Side chain by side chain: a minibinder for RsbW

The surface this binder covers on the Eubacteriales serine-protein kinase RsbW is mostly helical. A row of acidic side chains runs between an arginine-bearing helix and a stretch of tyrosines and aliphatic residues. Every structure and effect on binding here is a computed estimate, presumably reasonable but never measured.

The target: MDGNITYDNVALILPMKREYVSTARLTASSVANRIGFNIDEIEDIKVAVAEVCNIILSKVTNGADQYRVCFDIQGNTLRITFTGENIPFDCFKDSLENEYGLYIMKALMDSVELCNNDDSIVMTKKIGE

The starting binder, 93 residues long: SLAAVEEAANGALNDLIKIGSKEGKMSKKLFRDVANLRFESYNQKTRAAKIKYMEDALKAIVENAGLSKETAEKVKEKYPEVKAVVDEGMAKQ

The two are predicted to dock like this:
Amino acid sequence: MDGNITYDNVALILPMKREYVSTARLTASSVANRIGFNIDEIEDIKVAVAEVCNIILSKVTNGADQYRVCFDIQGNTLRITFTGENIPFDCFKDSLENEYGLYIMKALMDSVELCNNDDSIVMTKKIGE
Amino acid sequence: SLAAVEEAANGALNDLIKIGSKEGKMSKKLFRDVANLRFESYNQKTRAAKIKYMEDALKAIVENAGLSKETAEKVKEKYPEVKAVVDEGMAKQ
Repeated sequence: MDGNITYDNVALILPMKREYVSTARLTASSVANRIGFNIDEIEDIKVAVAEVCNIILSKVTNGADQYRVCFDIQGNTLRITFTGENIPFDCFKDSLENEYGLYIMKALMDSVELCNNDDSIVMTKKIGE
Repeated sequence: SLAAVEEAANGALNDLIKIGSKEGKMSKKLFRDVANLRFESYNQKTRAAKIKYMEDALKAIVENAGLSKETAEKVKEKYPEVKAVVDEGMAKQ
């Protein structure tokens, strides 16, 4: 184990349709509440999750029909990973500076990482931050 | 046209969020409020309804992020379709 122990995980597979962004938001709310985030922190997480979903829906044009959202509970830290088969997360790096959703995500979450080794978007938030 | 208004509102939102973020003038609450209004705009079935939410988000930023007169004039010059909304937000500062 790499120094963090994953206690629980929750995963969604979502269609590439805007009506399912609310499903991701509700799941984020439920998971964050189980971890013990306060109301403001839960809202931060919900908003950030919706922003990543919106980025994926707006930037993915290659016909991918679904994406994956994984919520990993690591003690007092929530790690949210967006992935998907045939989703070119790497291309988000080029447009990221001009996407205002990134500014929102970075304002609300403790970390936001794009397209590292796993071709994914990863966000973390720790209780009390 | 409503399409031109929607495009201008989206562009103005992008510019103002970027400016407000870089200048450190947006609180976490303001970021949440703006993002939730944009999320609600995506849920609307008509372009007019989408625009209403986008304009509410614009007003929220202009009113609450302490937008300078100079920045407001630049935004209105670039996006004349949102002039009234920017003026309304500036008046409420």

The binder's first helix rests against the target's Tyr100 and Tyr103, while its second reaches the acidic row of Asp40, Glu43, Asp44 and Glu51. Each design below edits the running best, which is initially the starting binder.

Glutamate in place of Lys28 is predicted to impair binding. The lysine, on the second helix, forms a salt bridge with the target's Asp44 and leans on its Leu108. Glutamate loses both and sets a negative charge beside Asp44, so repulsion is a likely cause.

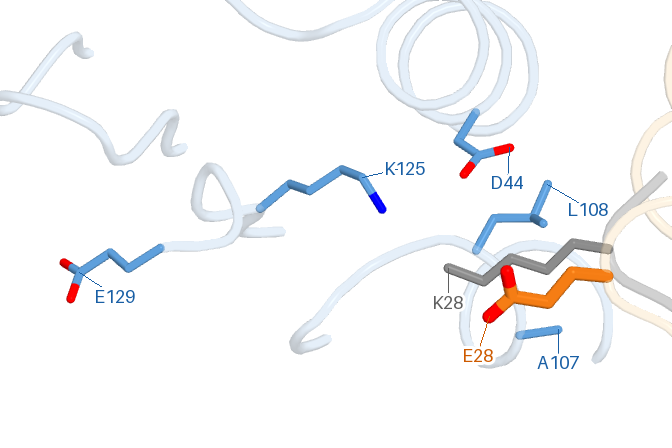
Glutamate (orange) in place of Lys28 (gray), with target residues including Asp44, Leu108 and Lys125 in blue. The close-ups each come from a single predicted structure, whose polar contacts are dashed; the text follows the consensus of the predictions, so the two can differ.

The variant with arginine in place of Lys28 and phenylalanine in place of Ala35, set against the running best, is a weaker predicted binder. Arginine keeps the bridge to the target's Asp44 and hydrogen-bonds to its Ala107 backbone. Phenylalanine extends alanine's contacts with the target's Val47 and Ile104 to Glu51 and Leu108. The ring may crowd this spot, but either edit could be responsible.

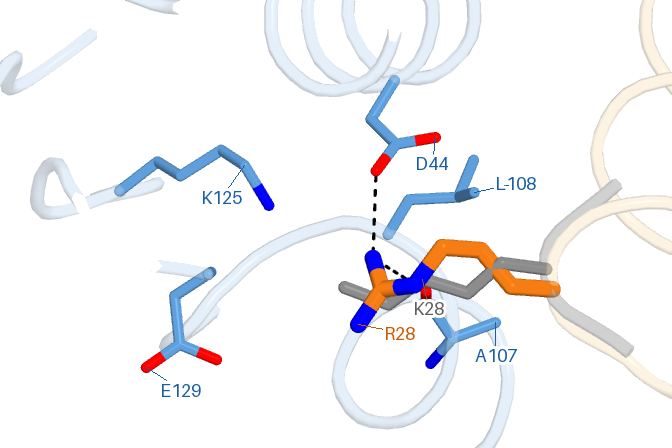
Arginine in place of Lys28, near the target's Asp44, Ala107 and Lys125.

Put simply, aspartate in place of Ser21 with glutamine in place of Phe39 is expected to leave the binder sticking much as before. Aspartate lies against the target's Tyr103, as serine does. Glutamine trades the ring's packing against the target's Val21, Ser22 and Arg25 for a hydrogen bond to Asn54, perhaps an even exchange. Neither edit is kept.

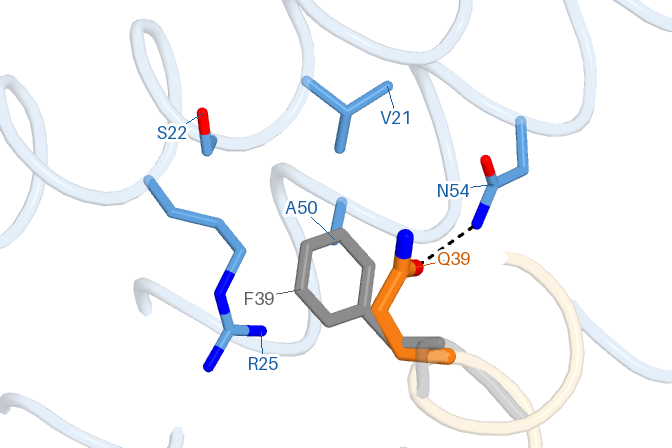
Glutamine in place of Phe39, with the target's Val21, Ser22, Arg25 and Asn54.

Leucine in place of Lys28 makes little difference to predicted binding. The bridge to the target's Asp44 gives way to contact with its Ala107, and the binder shifts. Its first helix loses contacts with the target's tyrosines, while its Glu6 and Glu7 pair with the target's Arg18, possibly in compensation. Lysine stays.

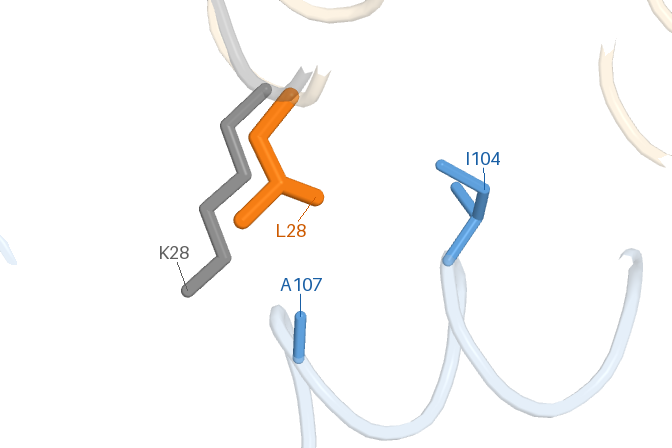
Leucine in place of Lys28 near the target's Ile104 and Ala107, with the old binder laid onto the new pose.

The design with methionine in place of Lys22 is modelled as roughly equivalent to the running best. Lysine touches the target's Tyr103 from the first helix, whereas methionine finds no lasting partner, which suggests that the lysine's contact is worth little. The edit is set aside.

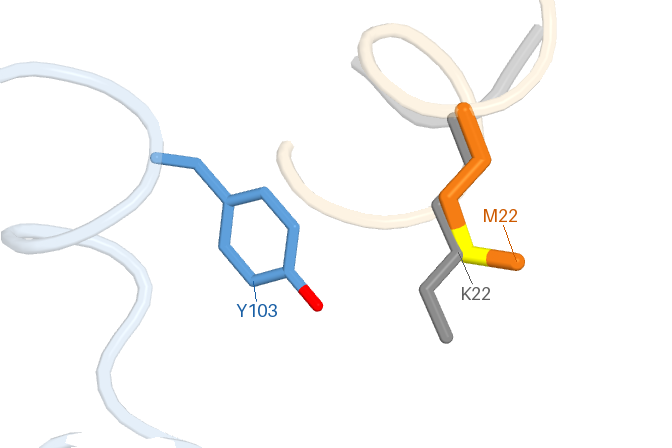
Methionine in place of Lys22, with the target's Tyr103.

Glutamine in place of Ile17 with glutamate in place of Phe39 is expected to make the binder stick far less tightly. Glutamine stays against the target's Tyr100 and adds a hydrogen bond to it. Glutamate leaves the target's Val21 and bonds to its Ser22 backbone. Packing also thins elsewhere, including between the binder's Asn14 and the target's Tyr100. The new bonds may not repay the cost of stripping water from polar groups, though the two edits cannot be separated.

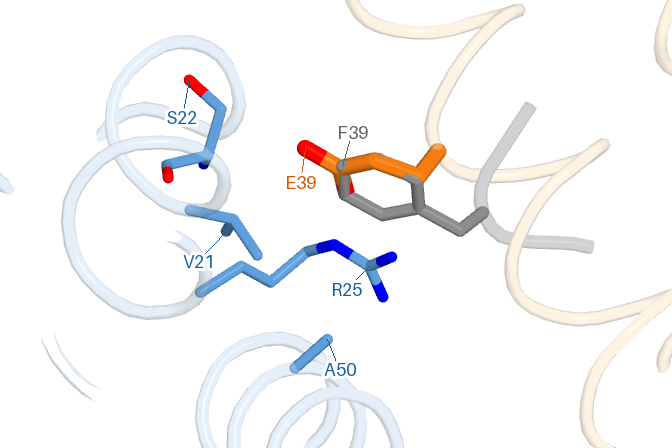
Glutamate in place of Phe39, near the target's Val21, Ser22 and Arg25.

Histidine in place of Arg32 is predicted to weaken binding. From the second helix, arginine forms salt bridges with the target's Asp40 and Asp44. Histidine keeps much of the surrounding packing but replaces those bridges with a hydrogen bond to Asp44. A shorter, mostly neutral side chain seems a poorer match for this acidic patch.

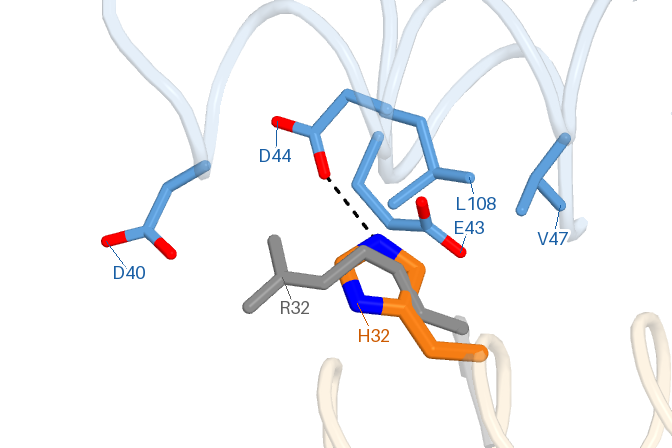
Histidine in place of Arg32, with the target's Asp40, Glu43, Asp44 and Val47.

The variant with methionine in place of Asn14 and arginine in place of Tyr42, set against the running best, is a stronger predicted binder. Methionine spreads from the target's Tyr100 onto Asn98, Glu99 and Tyr103. Where tyrosine lies against the target's Arg18 and Asn54, arginine keeps Asn54 and adds a salt bridge to Glu51. Broader packing or better charge pairing could explain the gain, and both edits carry forward.

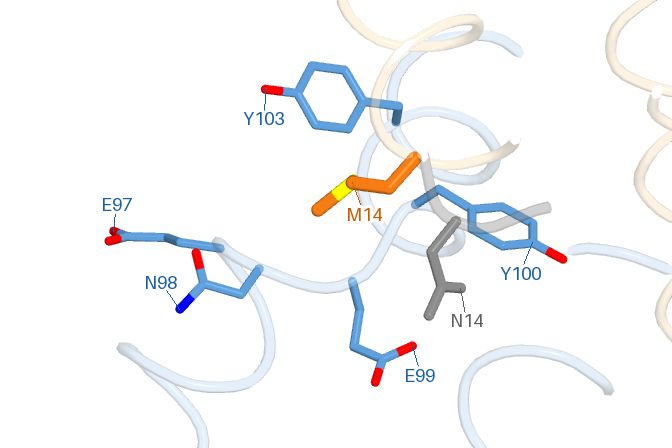
Methionine in place of Asn14, with the target's Asn98, Glu99, Tyr100 and Tyr103.

Put simply, tryptophan in place of Arg38 makes the modelled binder stick far less tightly. In the running best, this second-helix arginine bridges to the target's Glu51 and Glu99 and hydrogen-bonds to its Tyr100. Tryptophan retains only the packing against Tyr100. A bulky neutral ring apparently cannot stand in for a positive charge between acidic groups.

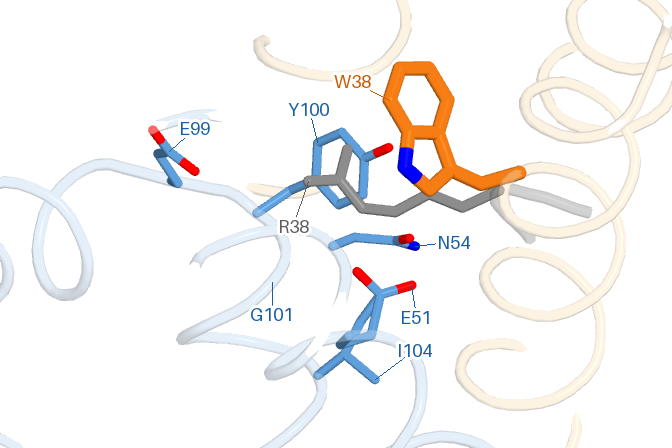
Tryptophan in place of Arg38, among the target's Glu51, Glu99, Tyr100 and Ile104.

Glutamate in place of Lys22 with glycine in place of Ala35 is predicted to improve binding. Lys22 has no stable partner in the running best, while glutamate hydrogen-bonds to the target's Tyr103, which the binder's Ser21 and Phe31 now also touch. Glycine only grazes the target's Val47 and Ile104, where alanine sits snugly. The new bond or the extra room may help, and both edits join the running best.

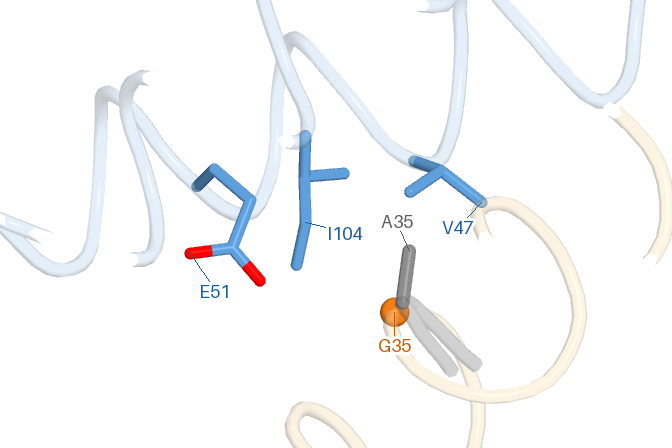
Glycine in place of Ala35, facing the target's Val47, Glu51 and Ile104.

The variant with arginine in place of Phe39 is computed to bind about as well as the running best. Arginine gives up the target's Val21 and stays against its Arg25 despite their like charges. The binder's Asn36 loses its hydrogen bond to that same residue, while the binder's Arg32 gains packing, which may offset the losses. Phenylalanine stays.

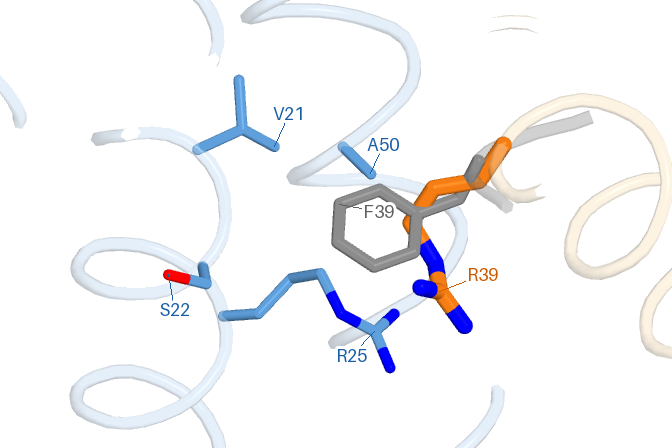
Arginine in place of Phe39, with the target's Val21, Ser22 and Arg25.

Asparagine in place of Met14, which restores the starting residue, is expected to make the binder stick more tightly. By now methionine's packing is confined to the target's Tyr100, and asparagine does the same job. The binder's Lys18 gains contact with that ring as its Ile17 and Arg38 lose theirs, so the contacts offer no clear explanation. Asparagine is kept, and the result hints that Arg42 drives the earlier paired gain.

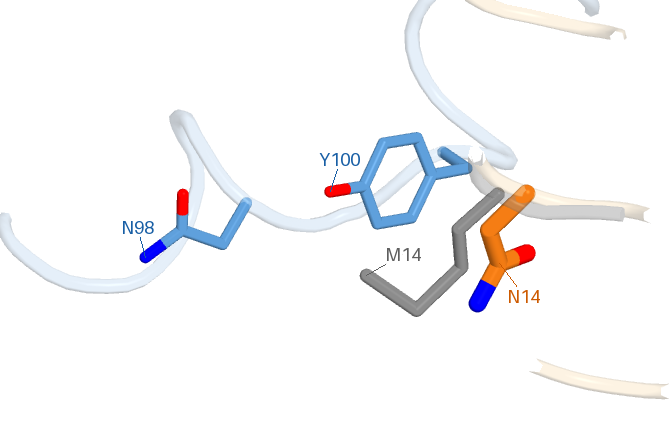
Asparagine in place of Met14, near the target's Asn98 and Tyr100.

Histidine in place of Glu22 with isoleucine in place of Arg42 impairs predicted binding. Histidine merely brushes the target's Tyr103, without glutamate's hydrogen bond. Isoleucine still lies against the target's Arg18 and Asn54 and removes a like-charge pairing with the former, but it can neither bridge to Glu51 nor hydrogen-bond to Asn54. Lost polar contacts at either position could account for the drop.

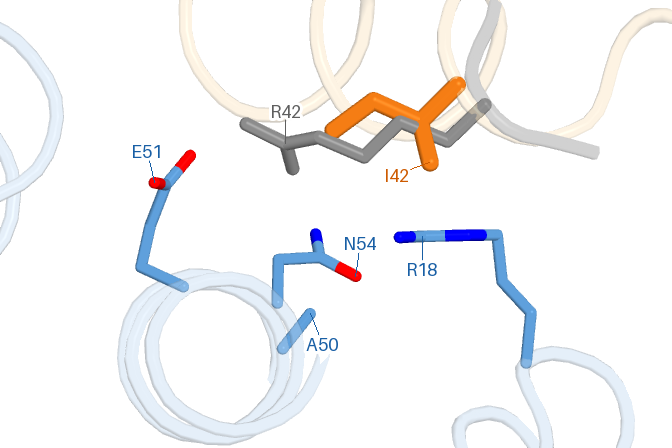
Isoleucine in place of Arg42, with the target's Arg18, Glu51 and Asn54.

Set against the running best, the design with tyrosine in place of Phe31 is a roughly equivalent binder in the prediction. Both rings cover the target's Ile104, Ala107 and Leu108, and the added hydroxyl seems to offer this nonpolar patch nothing. Phenylalanine is retained.

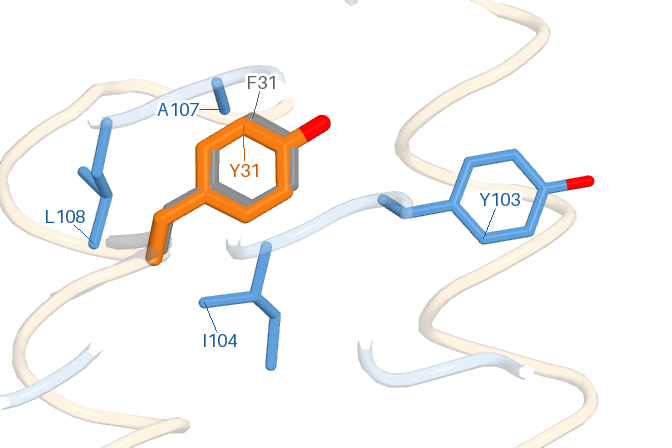
Tyrosine in place of Phe31, against the target's Ile104, Ala107 and Leu108.

In short, asparagine in place of Arg42 with serine in place of Asn43 is expected to loosen the binder's hold. The new asparagine scarcely reaches the target's Asn54 and forms no bridge to its Glu51. Serine gives up only faint contact with the target's Arg18 and Ser22, so losing the arginine is the likelier cause.

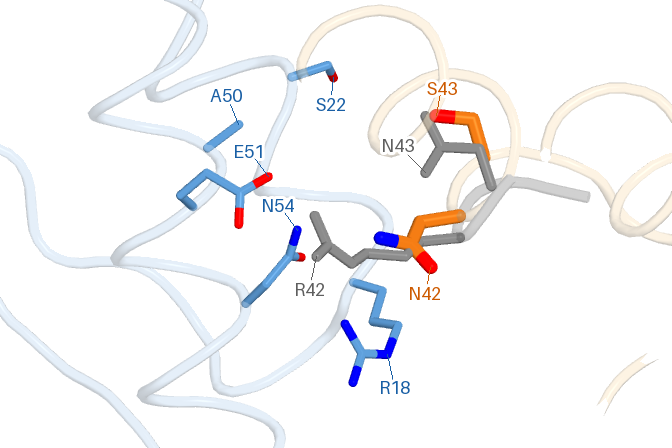
Asparagine in place of Arg42 and serine in place of Asn43, with the target's Arg18, Ser22, Glu51 and Asn54.

Tyrosine in place of Phe31 with histidine in place of Arg42 is predicted to impair binding. Tyrosine again preserves the ring's contacts, while histidine touches the target's Arg18 but lets go of its Glu51 and Asn54. Since the tyrosine alone changes little, the loss points to position 42.

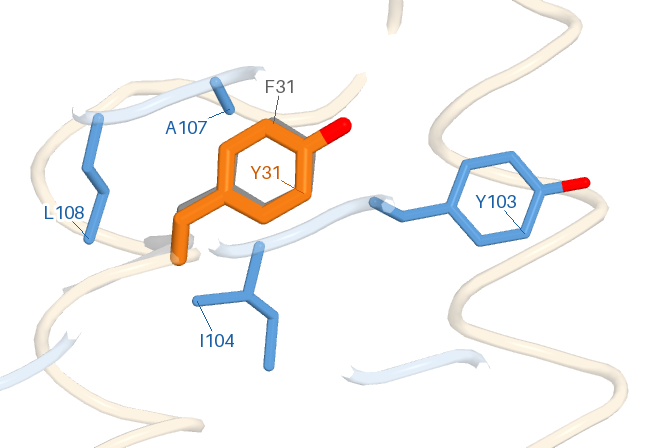
Tyrosine in place of Phe31, with the target's Tyr103, Ile104, Ala107 and Leu108.

The best design overall carries glutamate in place of Lys22, glycine in place of Ala35 and arginine in place of Tyr42. It is predicted to bind far better than the start, with a confidently modelled interface.

Its sequence: SLAAVEEAANGALNDLIKIGSEEGKMSKKLFRDVGNLRFESRNQKTRAAKIKYMEDALKAIVENAGLSKETAEKVKEKYPEVKAVVDEGMAKQ

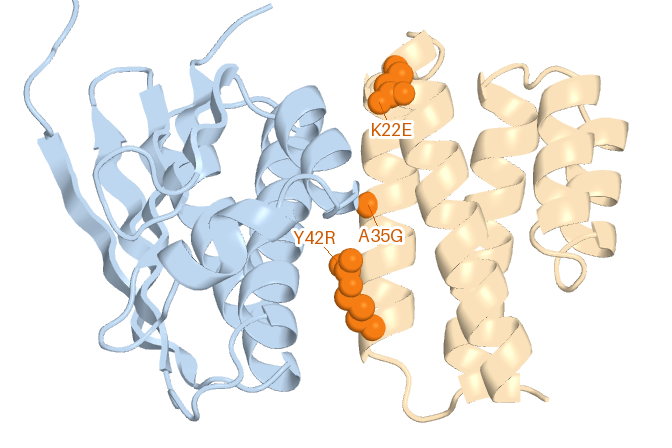
The whole final complex, with the target pale blue, the binder pale orange and side chains that differ from the start as orange spheres.

What the predictions favor most clearly is arginine along the binder's second helix, facing the target's acidic row. Arg32 pairs with the target's Asp40 and Asp44, while Arg38 and Arg42 converge on its Glu51. Every design that replaces one of these arginines fares worse, and tryptophan at 38 fares far worse. Alongside them, binder position 31 covers the target's Ile104, Ala107 and Leu108, with phenylalanine and tyrosine serving about equally.

On the binder's first helix, the favored arrangement sets Asn14, Ile17, Lys18 and Ser21 against the target's Tyr100 and Tyr103. Glutamate at binder position 22 and glycine at 35 are favored as a pair, their separate shares unknown. Position 39 is more forgiving, accepting arginine and, in a paired edit, glutamine.

The predictions argue against a negative charge at binder position 28, beside the target's Asp44, although leucine is tolerated there. They also disfavor glutamine at 17 combined with glutamate at 39, and arginine at 28 combined with a bulky ring at 35, even though both pairs add hydrogen bonds.